Q: The target is a TetR family transcriptional regulator from Rhodobacterales.

Target sequence: MSQTPPKPHHHGDLRAALIRAGIDILQTDGFHGLSLRKCAARAGVSHAAPAHHFDGLAGLKGAIAHHGLTLFREAMVAASKDETDDLARLKGICRGYLNFVAARPALFRLMFGFESHEIEKAAREIDDAVAYDVLRAACAPFVRKDLPAPILEAQVWSLIHGYATLYLTGNFLRDVHALPEQEAFDQVMAALDRMVSL

Starting antibody Fv, numbered sequentially along its heavy (H:) and light (L:) chains: VH: DVQLQESGPGLVKPSQSLSLTCSVTGYSITNLYVDSWIRQFPGNKLEWMGYIMSFFGTGFNPSLKSRFSITRDTSKNQFFLKLNSVTTEDTATYYCTRGYLFLLAFAFWGQGTSVTVSS VL: DIQLTQTTSSLSASLGDRVTISCRASQDISKYLNWYQQKPDGTVKLLIYYGDYLASGVPSRFTASGSGRDYSLAISNLEQEDIATYFCQQYHKRPFTFGGGTKLEIK

Predicted structure:
């Protein structure tokens, strides 16, 4: 891009605009579509602007993944906040998890896939990872002497992370005997009834 | 078994940045870690500085006012501390620790490295 | 911030004794509490996690109990190697915080 016309209106945080652009590009172009140049073009800024905010593509990926943790928390809260009973809220957390994965598979891959360890090299700004706090709160009512909180949290997360990962591969649906997706989810999550009823 | 070793300068001048490396050796059956920095001041007070978790991001002690960052290189089995704008109040023994996801306990500790901030 | 108070800063006991170290939180921490042993050379070891779970390799003469705001570590059959400072630590809420420590000496 050559000399641009007068800058578009700023929202006060160009870094945030570039992160949002990156999330949009992941949605439309998939995991491999992400680039600094595409983010700059989508945000309406010069192709040089991202270098002022991120240490290369890895830095941008790290910032996007970090913001993804916020979206992840929001999905889990949204699916659980209106449930009136503790087990329904716990299952709501799991539904929110799956809703995020289904809606944003490329972002999920960026956050949790094979390449996630490479983006951990990027320097991280101070922020709180709050998705885990939502899981702890949803598990708390079921904690007992023979089911301590760390164990229950690990069981619940393993169940839903496994389900979500298998869901994305497509092979899982074939193995669940062609049940409708909602029914398959409900039947797999029925394992939670047995985990917490003892 | 898992062993941790801190490395870095023992003396840093005020207003400069402190950088420390934690090198982890030994076999772990999982790559789901919670890696942390903890410091112990003269007088034995322990302070948690922050952590980096697999998959769940980071947490920080607000007392560090964005001066602290933690990064990780899983290919080298290392993680790092950077503390900007140090003062004499940052003089402490710095420990790196590793724990496992869902067990937010500092299961393995390094030997500690003494850092003095002075002119 | 959640404060942890170990009211006894120093404790003196004989070999073979049973000692109890207390830790009180400024609010309910729901058993999100760990115990650590720091030897005189600075070496630190996890003893107890999540209120009362014994860490791997820790002798069964270490036990812990508590709930809500009140927690304790007990050492039975006290041995020479137990000379150390003992810290409680909460992870209920960030920032994670430590007690002031209880130094155990053998008389």
């Amino acid at each position: 891009m050559s000399q641009t016309p007068p800058k578009p209106h700023h929202h006060g945080d160009l870094r945030a605009a570039l992160i949002r652009a990156g999330i949009d590009i992941l949605q439309t172009d998939g995991f491999h579509g992400l680039s600094l140049r595409k983010c700059a073009a989508r945000a309406g800024v010069s192709h040089a602007a991202p270098a002022h905010h991120f240490d290369g593509l890895a830095g941008l990926k790290g910032a996007i993944a970090h913001h993804g943790l916020t979206l992840f928390r929001e999905a889990m809260v949204a699916a659980s906040k209106d449930e009136t009973d503790d087990l329904a809220r716990l299952k709501g957390i799991c539904r929110g998890y799956l809703n995020f994965v289904a809606a944003r598979p490329a972002l999920f891959r960026l956050m949790f896939g094979f390449e996630s360890h490479e983006i951990e090299k990027a320097a991280r700004e101070i922020d709180d990872a709050v998705a885990y706090d939502v899981l702890r709160a949803a598990c708390a009512p079921f904690v007992r002497k023979d089911l301590p909180a760390p164990i229950l949290e690990a069981q619940v997360w393993s169940l839903i992370h496994g389900y979500a990962t298998l869901y994305l591969t497509g092979n899982f649906l074939r193995d669940v005997h062609a049940l409708p997706e909602q029914e398959a989810f409900d039947q797999v999550m029925a394992a939670l009834d047995r985990m917490v009823s003892l | 078994d898992v062993q941790l070793q801190e490395s870095g300068p023992g003396l840093v001048k005020p207003s400069q940045s402190l950088s420390l490396t934690c090198s982890v050796t030994g076999y772990s059956i999982t790559n789901l870690y919670v890696d942390s920095w903890i410091r112990q001041f003269p007088g034995n007070k322990l302070e948690w500085m922050g952590y980096i978790m697999s998959f769940f991001g980071t947490g920080f002690n607000p007392s560090l006012k964005s001066r602290f960052s933690i990064t990780r290189d899983t290919s080298k089995n290392q993680f790092f501390l950077k503390l900007n704008s140090v003062t004499t109040e940052d003089t402490a023994t710095y420990y790196c620790t590793r724990g496992y996801l869902f067990l937010l306990a500092f299961a393995f500790w390094g030997q500690g490295t003494s850092v003095t901030v002075s002119s | 911030d959640i404060q942890l108070t170990q009211t006894t800063s120093s404790l003196s006991a004989s070999l073979g004794d049973r000692v109890t170290i207390s830790c009180r939180a400024s609010q309910d921490i729901s058993k999100y509490l760990n115990w650590y042993q720091q030897k005189p050379d600075g070496t630190v070891k996890l003893l107890i996690y999540y209120g009362d779970y014994l860490a791997s390799g820790v002798p069964s003469r270490f036990t812990a109990s508590g709930s809500g705001r009140d927690y304790s570590l007990a050492i039975s059959n006290l041995e020479q190697e137990d000379i150390a400072t003992y810290f409680c630590q909460q992870y209920h809420k960030r920032p994670f915080t430590f007690g002031g420590g209880t130094k155990l000496e053998i008389k």

A: All structures and binding effects discussed here are inferred by computation, not observed in experiments.

Q: The first mutant combines H:S54T, H:F56W and L:Y32H. In CDR-H2, H:S54 grazes the target's E120 and H:F56 rests against Y132 and W157. In CDR-L1, L:Y32 touches R136 and A149. What happens?

A: The mutant outperforms the starting design in silico, and all three mutations carry forward. H:W56 reaches F72, Y97, A131 and L135 as well as Y132 and W157, while H:T54 makes no lasting contact. L:H32 hydrogen-bonds to R136, and L:D52 gains a salt bridge with K145. The larger ring may fill a hydrophobic pocket better, but this mutant alone cannot assign credit.

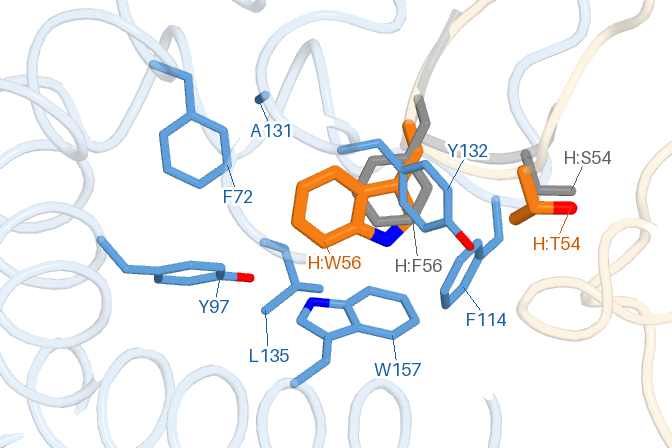
H:F56W and H:S54T with target residues including F72, Y132 and W157, with old side chains gray, new ones orange and the target's residues blue. Each close-up shows one of several predicted models, with close polar atoms joined by dashes; some don't hold up in repeat predictions, and the text doesn't count them.

Q: In CDR-L3, L:Y91 lies against the target's R136 and hydrogen-bonds to it through its own backbone. What does L:Y91D do?

A: It is predicted to boost binding and joins the best design so far. The backbone hydrogen bond survives, though the ring's contact goes. A negative charge beside the positive arginine is the likely benefit.

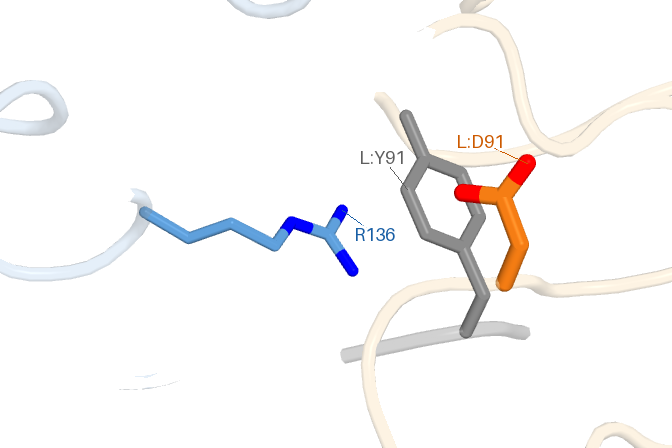
L:Y91D beside the target's R136.

Q: H:F55, in CDR-H2, now nestles among the target's F72, F108, M111, F112 and W157. How does H:F55Y fare?

A: It outperforms the best design so far in silico and is kept. The tyrosine touches F112, S116 and W157, and neighboring H:W56 gains contact with F112. Its hydroxyl may suit the pocket's more polar rim near S116, though the contacts give no clear explanation.

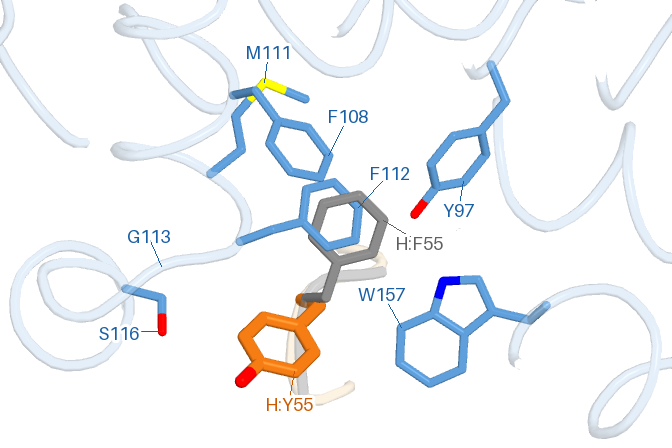
H:F55Y with target residues including F112, S116 and W157.

Q: H:F60, also in CDR-H2, lies along the target loop from R124 to D127. What about H:F60N?

A: This mutation is predicted to diminish binding sharply and is dropped. Asparagine touches only I126, and H:T58 loses a backbone hydrogen bond with D128. A small polar side chain probably cannot cover the loop as a flat ring does.

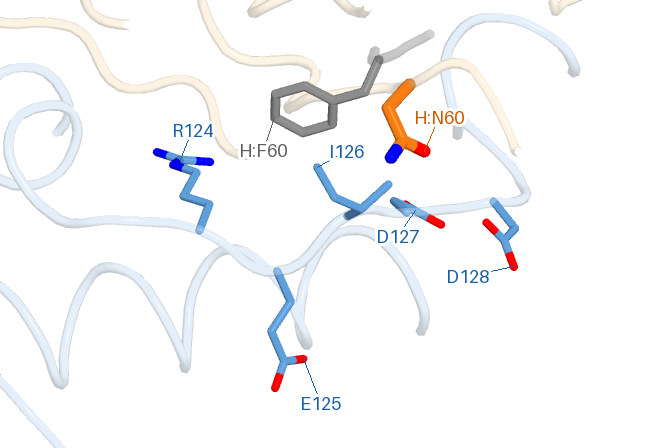
H:F60N beside target residues R124 to D128.

Q: H:W56 sits among the target's F72, F112, A131, Y132, L135 and W157. What if H:W56F restores the original residue?

A: The mutant underperforms in silico, so tryptophan stays. Phenylalanine retains F112, Y132 and W157 but loses F72, A131 and L135. This isolates position H:56 and suggests that the larger ring contributed to the first mutant's gain.

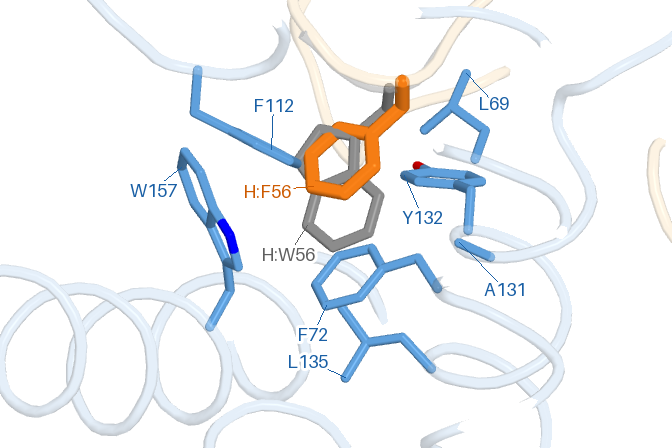
H:W56F with target residues including F72, Y132, L135 and W157.

Q: And H:W56E, replacing the same tryptophan in that pocket?

A: Predicted binding falls steeply, and the mutation is discarded. No reliable bound arrangement emerges, so its contacts cannot be described. Burying a charge among hydrophobic side chains is generally costly, which is a plausible cause.

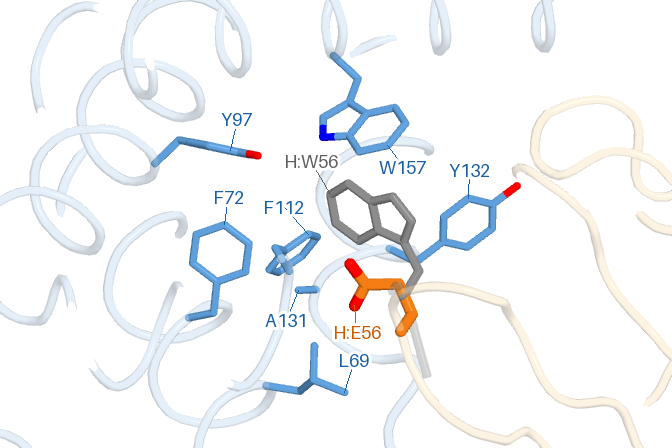
H:W56E laid onto the earlier design's pose, near the target's F72, F112, Y132 and W157.

Q: Back at H:F60, whose ring spans the target's R124 to D127, what comes of H:F60Y?

A: Binding is predicted to stay about the same, and phenylalanine remains. Tyrosine touches I126 and hydrogen-bonds to the backbone of R124. Keeping a ring seems sufficient, with the new bond perhaps offsetting reduced contact along the loop.

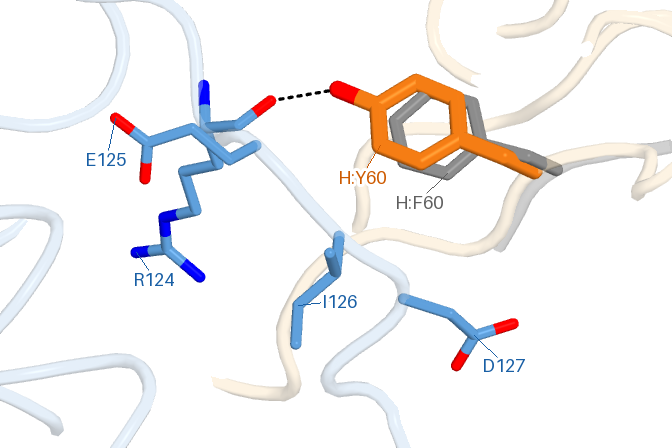
H:F60Y beside target residues R124 to D127.

Q: In CDR-H2, H:T58 hydrogen-bonds to the target's I126 backbone and to D128 through its side chain, and to D128 and A129 through its backbone. What does H:T58N change?

A: The mutant comes out roughly level in silico, so threonine stays. The side-chain bonds disappear while the backbone bonds persist. The main chain therefore seems to do most of the work here.

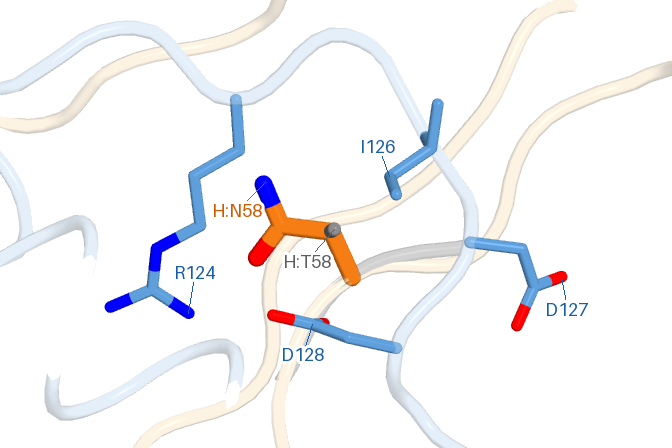
H:T58N near the target's R124, I126, D127 and D128.

Q: H:Y55 contacts the target's F112, S116 and W157. How does H:Y55P compare?

A: It underperforms by a wide margin in silico and is set aside. Proline still touches F112 and W157, but the antibody shifts on the target. H:W56 loses F112, and H:T58 loses its backbone bonds to D128. Proline lacks an aromatic ring and restricts the backbone, so it may disturb how CDR-H2 sits.

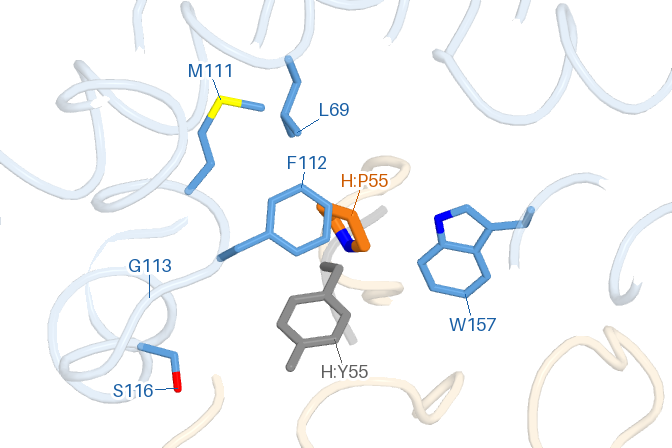
H:Y55P with target residues including F112, S116 and W157.

Q: In CDR-H3, H:F102 meets the target's Y132, L135, P150, E153, A154 and W157. What is the effect of H:F102L?

A: Leucine is predicted to diminish binding and is not kept. It holds on to Y132, E153 and W157 but no longer reaches L135, P150 or A154. Although hydrophobic, it is probably too small to fill this space between helical residues.

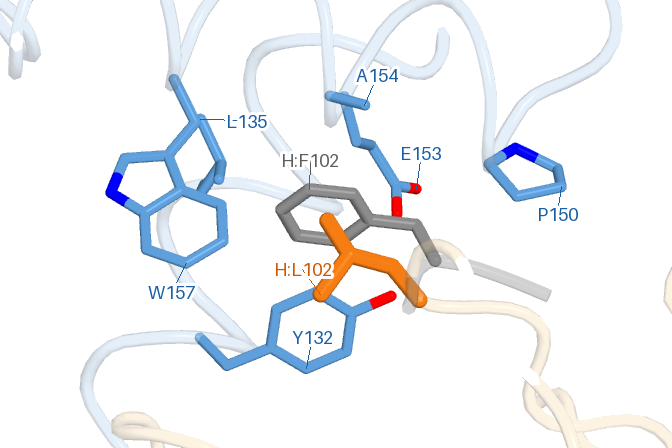
H:F102L among the target's Y132, L135, P150, E153, A154 and W157.

Q: H:F60V puts valine in place of the ring lying along the target's R124 to D127. What follows?

A: The mutant underperforms in silico, though less severely than H:F60N, and is dropped. Valine touches only D127, and framework residue H:R72 loses its backbone bond with E120. Taken with the asparagine and tyrosine results, this suggests the position needs a broad ring as well as hydrophobicity.

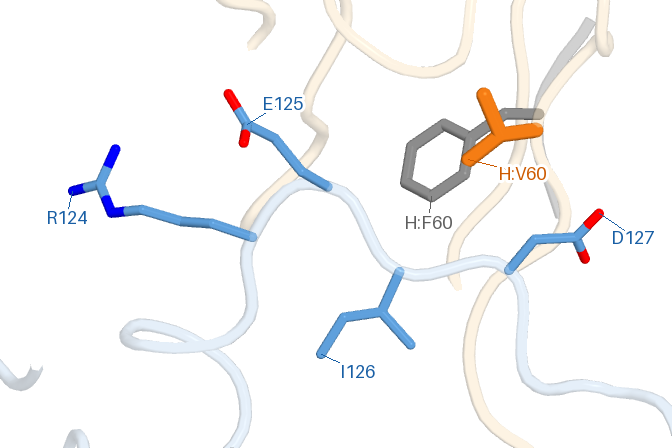
H:F60V beside target residues R124 to D127.

Q: H:I52, in CDR-H2, leans against the target's E120. What about H:I52Y?

A: Predicted binding is essentially unchanged, so isoleucine stays. Tyrosine keeps E120 and adds R124, and H:I70 gains a backbone bond with R124. However, H:W56 loses F112 and L:Y50 loses P148. The gains and losses may simply cancel.

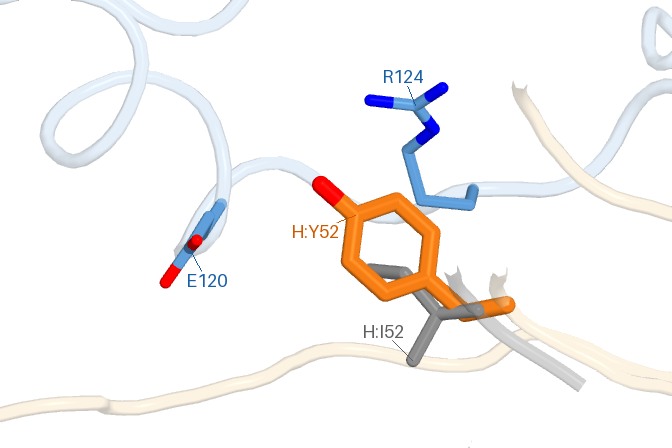
H:I52Y beside the target's E120 and R124.

Q: Consider H:L32Y, H:W56F and H:F102Y together. H:L32, in CDR-H1, touches the target's W157, as do H:W56 in its pocket and H:F102 beside Y132 and A154. How does this mutant do?

A: It is predicted to diminish binding greatly, and none of its mutations is kept. The model finds no dependable placement on the target. H:W56F was already unfavorable alone, and the tyrosines may add crowding around W157, but their individual effects cannot be separated.

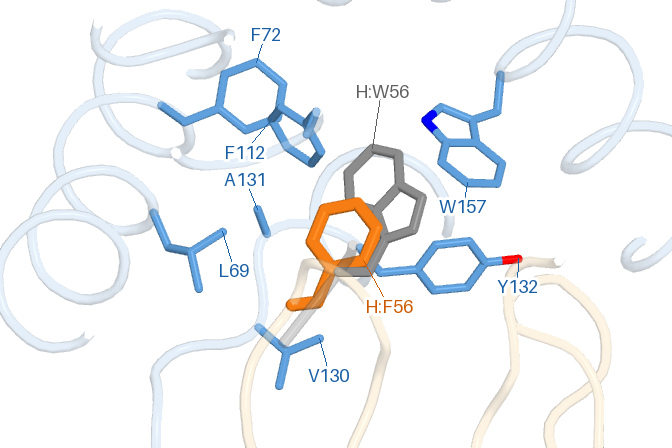
H:W56F from this mutant, with target residues including F72, F112, Y132 and W157.

Q: H:G59, in CDR-H2, only brushes the target's D127. What does H:G59W do?

A: It underperforms badly in silico, and glycine stays. Despite its size, tryptophan only skims I126, D127 and V130. H:T58 loses its backbone bonds to D128, and H:W56 loses L135. The bulk, or the loss of glycine's flexibility, probably upsets the close fit between the loops.

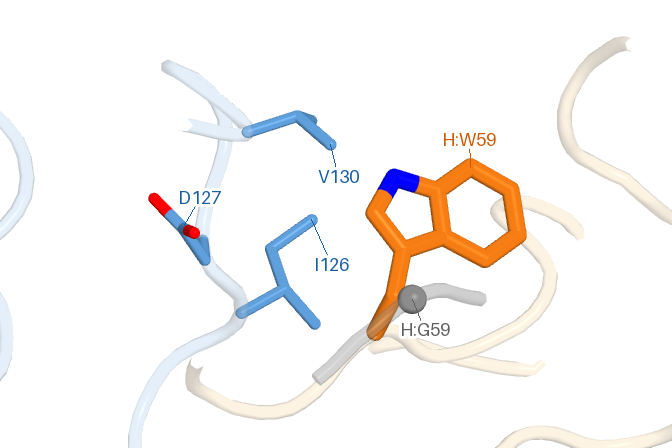
H:G59W near the target's I126, D127 and V130.

Q: Which design is best overall?

A: The third mutant, which carries H:S54T, H:F55Y, H:F56W, L:Y32H and L:Y91D. It far outperforms the starting design in silico, and its interface is predicted with confidence.

Final sequence: VH: DVQLQESGPGLVKPSQSLSLTCSVTGYSITNLYVDSWIRQFPGNKLEWMGYIMTYWGTGFNPSLKSRFSITRDTSKNQFFLKLNSVTTEDTATYYCTRGYLFLLAFAFWGQGTSVTVSS VL: DIQLTQTTSSLSASLGDRVTISCRASQDISKHLNWYQQKPDGTVKLLIYYGDYLASGVPSRFTASGSGRDYSLAISNLEQEDIATYFCQQDHKRPFTFGGGTKLEIK

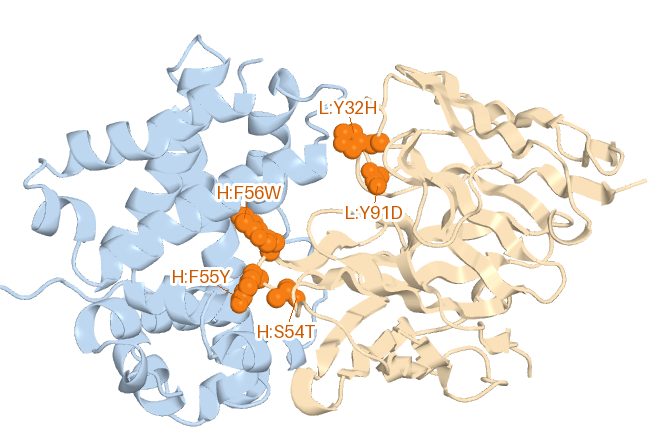
The whole final complex, with the target pale blue, the binder pale orange and side chains that differ from the start as orange spheres.

Q: What does this target want from a binder?

A: The predictions favor aromatic side chains around the target's F112, Y132 and W157: tryptophan at H:56, tyrosine at H:55 and phenylalanine rather than leucine at H:102. Along the target loop from R124 to A129, they favor phenylalanine or tyrosine at H:60, glycine at H:59 and intact backbone hydrogen bonds from H:58, which accepts threonine or asparagine.

Around this core, they favor complementary polar groups. In the final model, L:D91 forms a salt bridge with R136, which also hydrogen-bonds to L:H32. L:D52 pairs with K145, L:R94 with D127 and D133, and H:R72 with E120, although of these binder positions only L:91 is tested alone.

The predictions argue against a smaller or charged side chain at H:56, proline at H:55, a bulky residue at H:59, and small replacements for the rings at H:60 and H:102.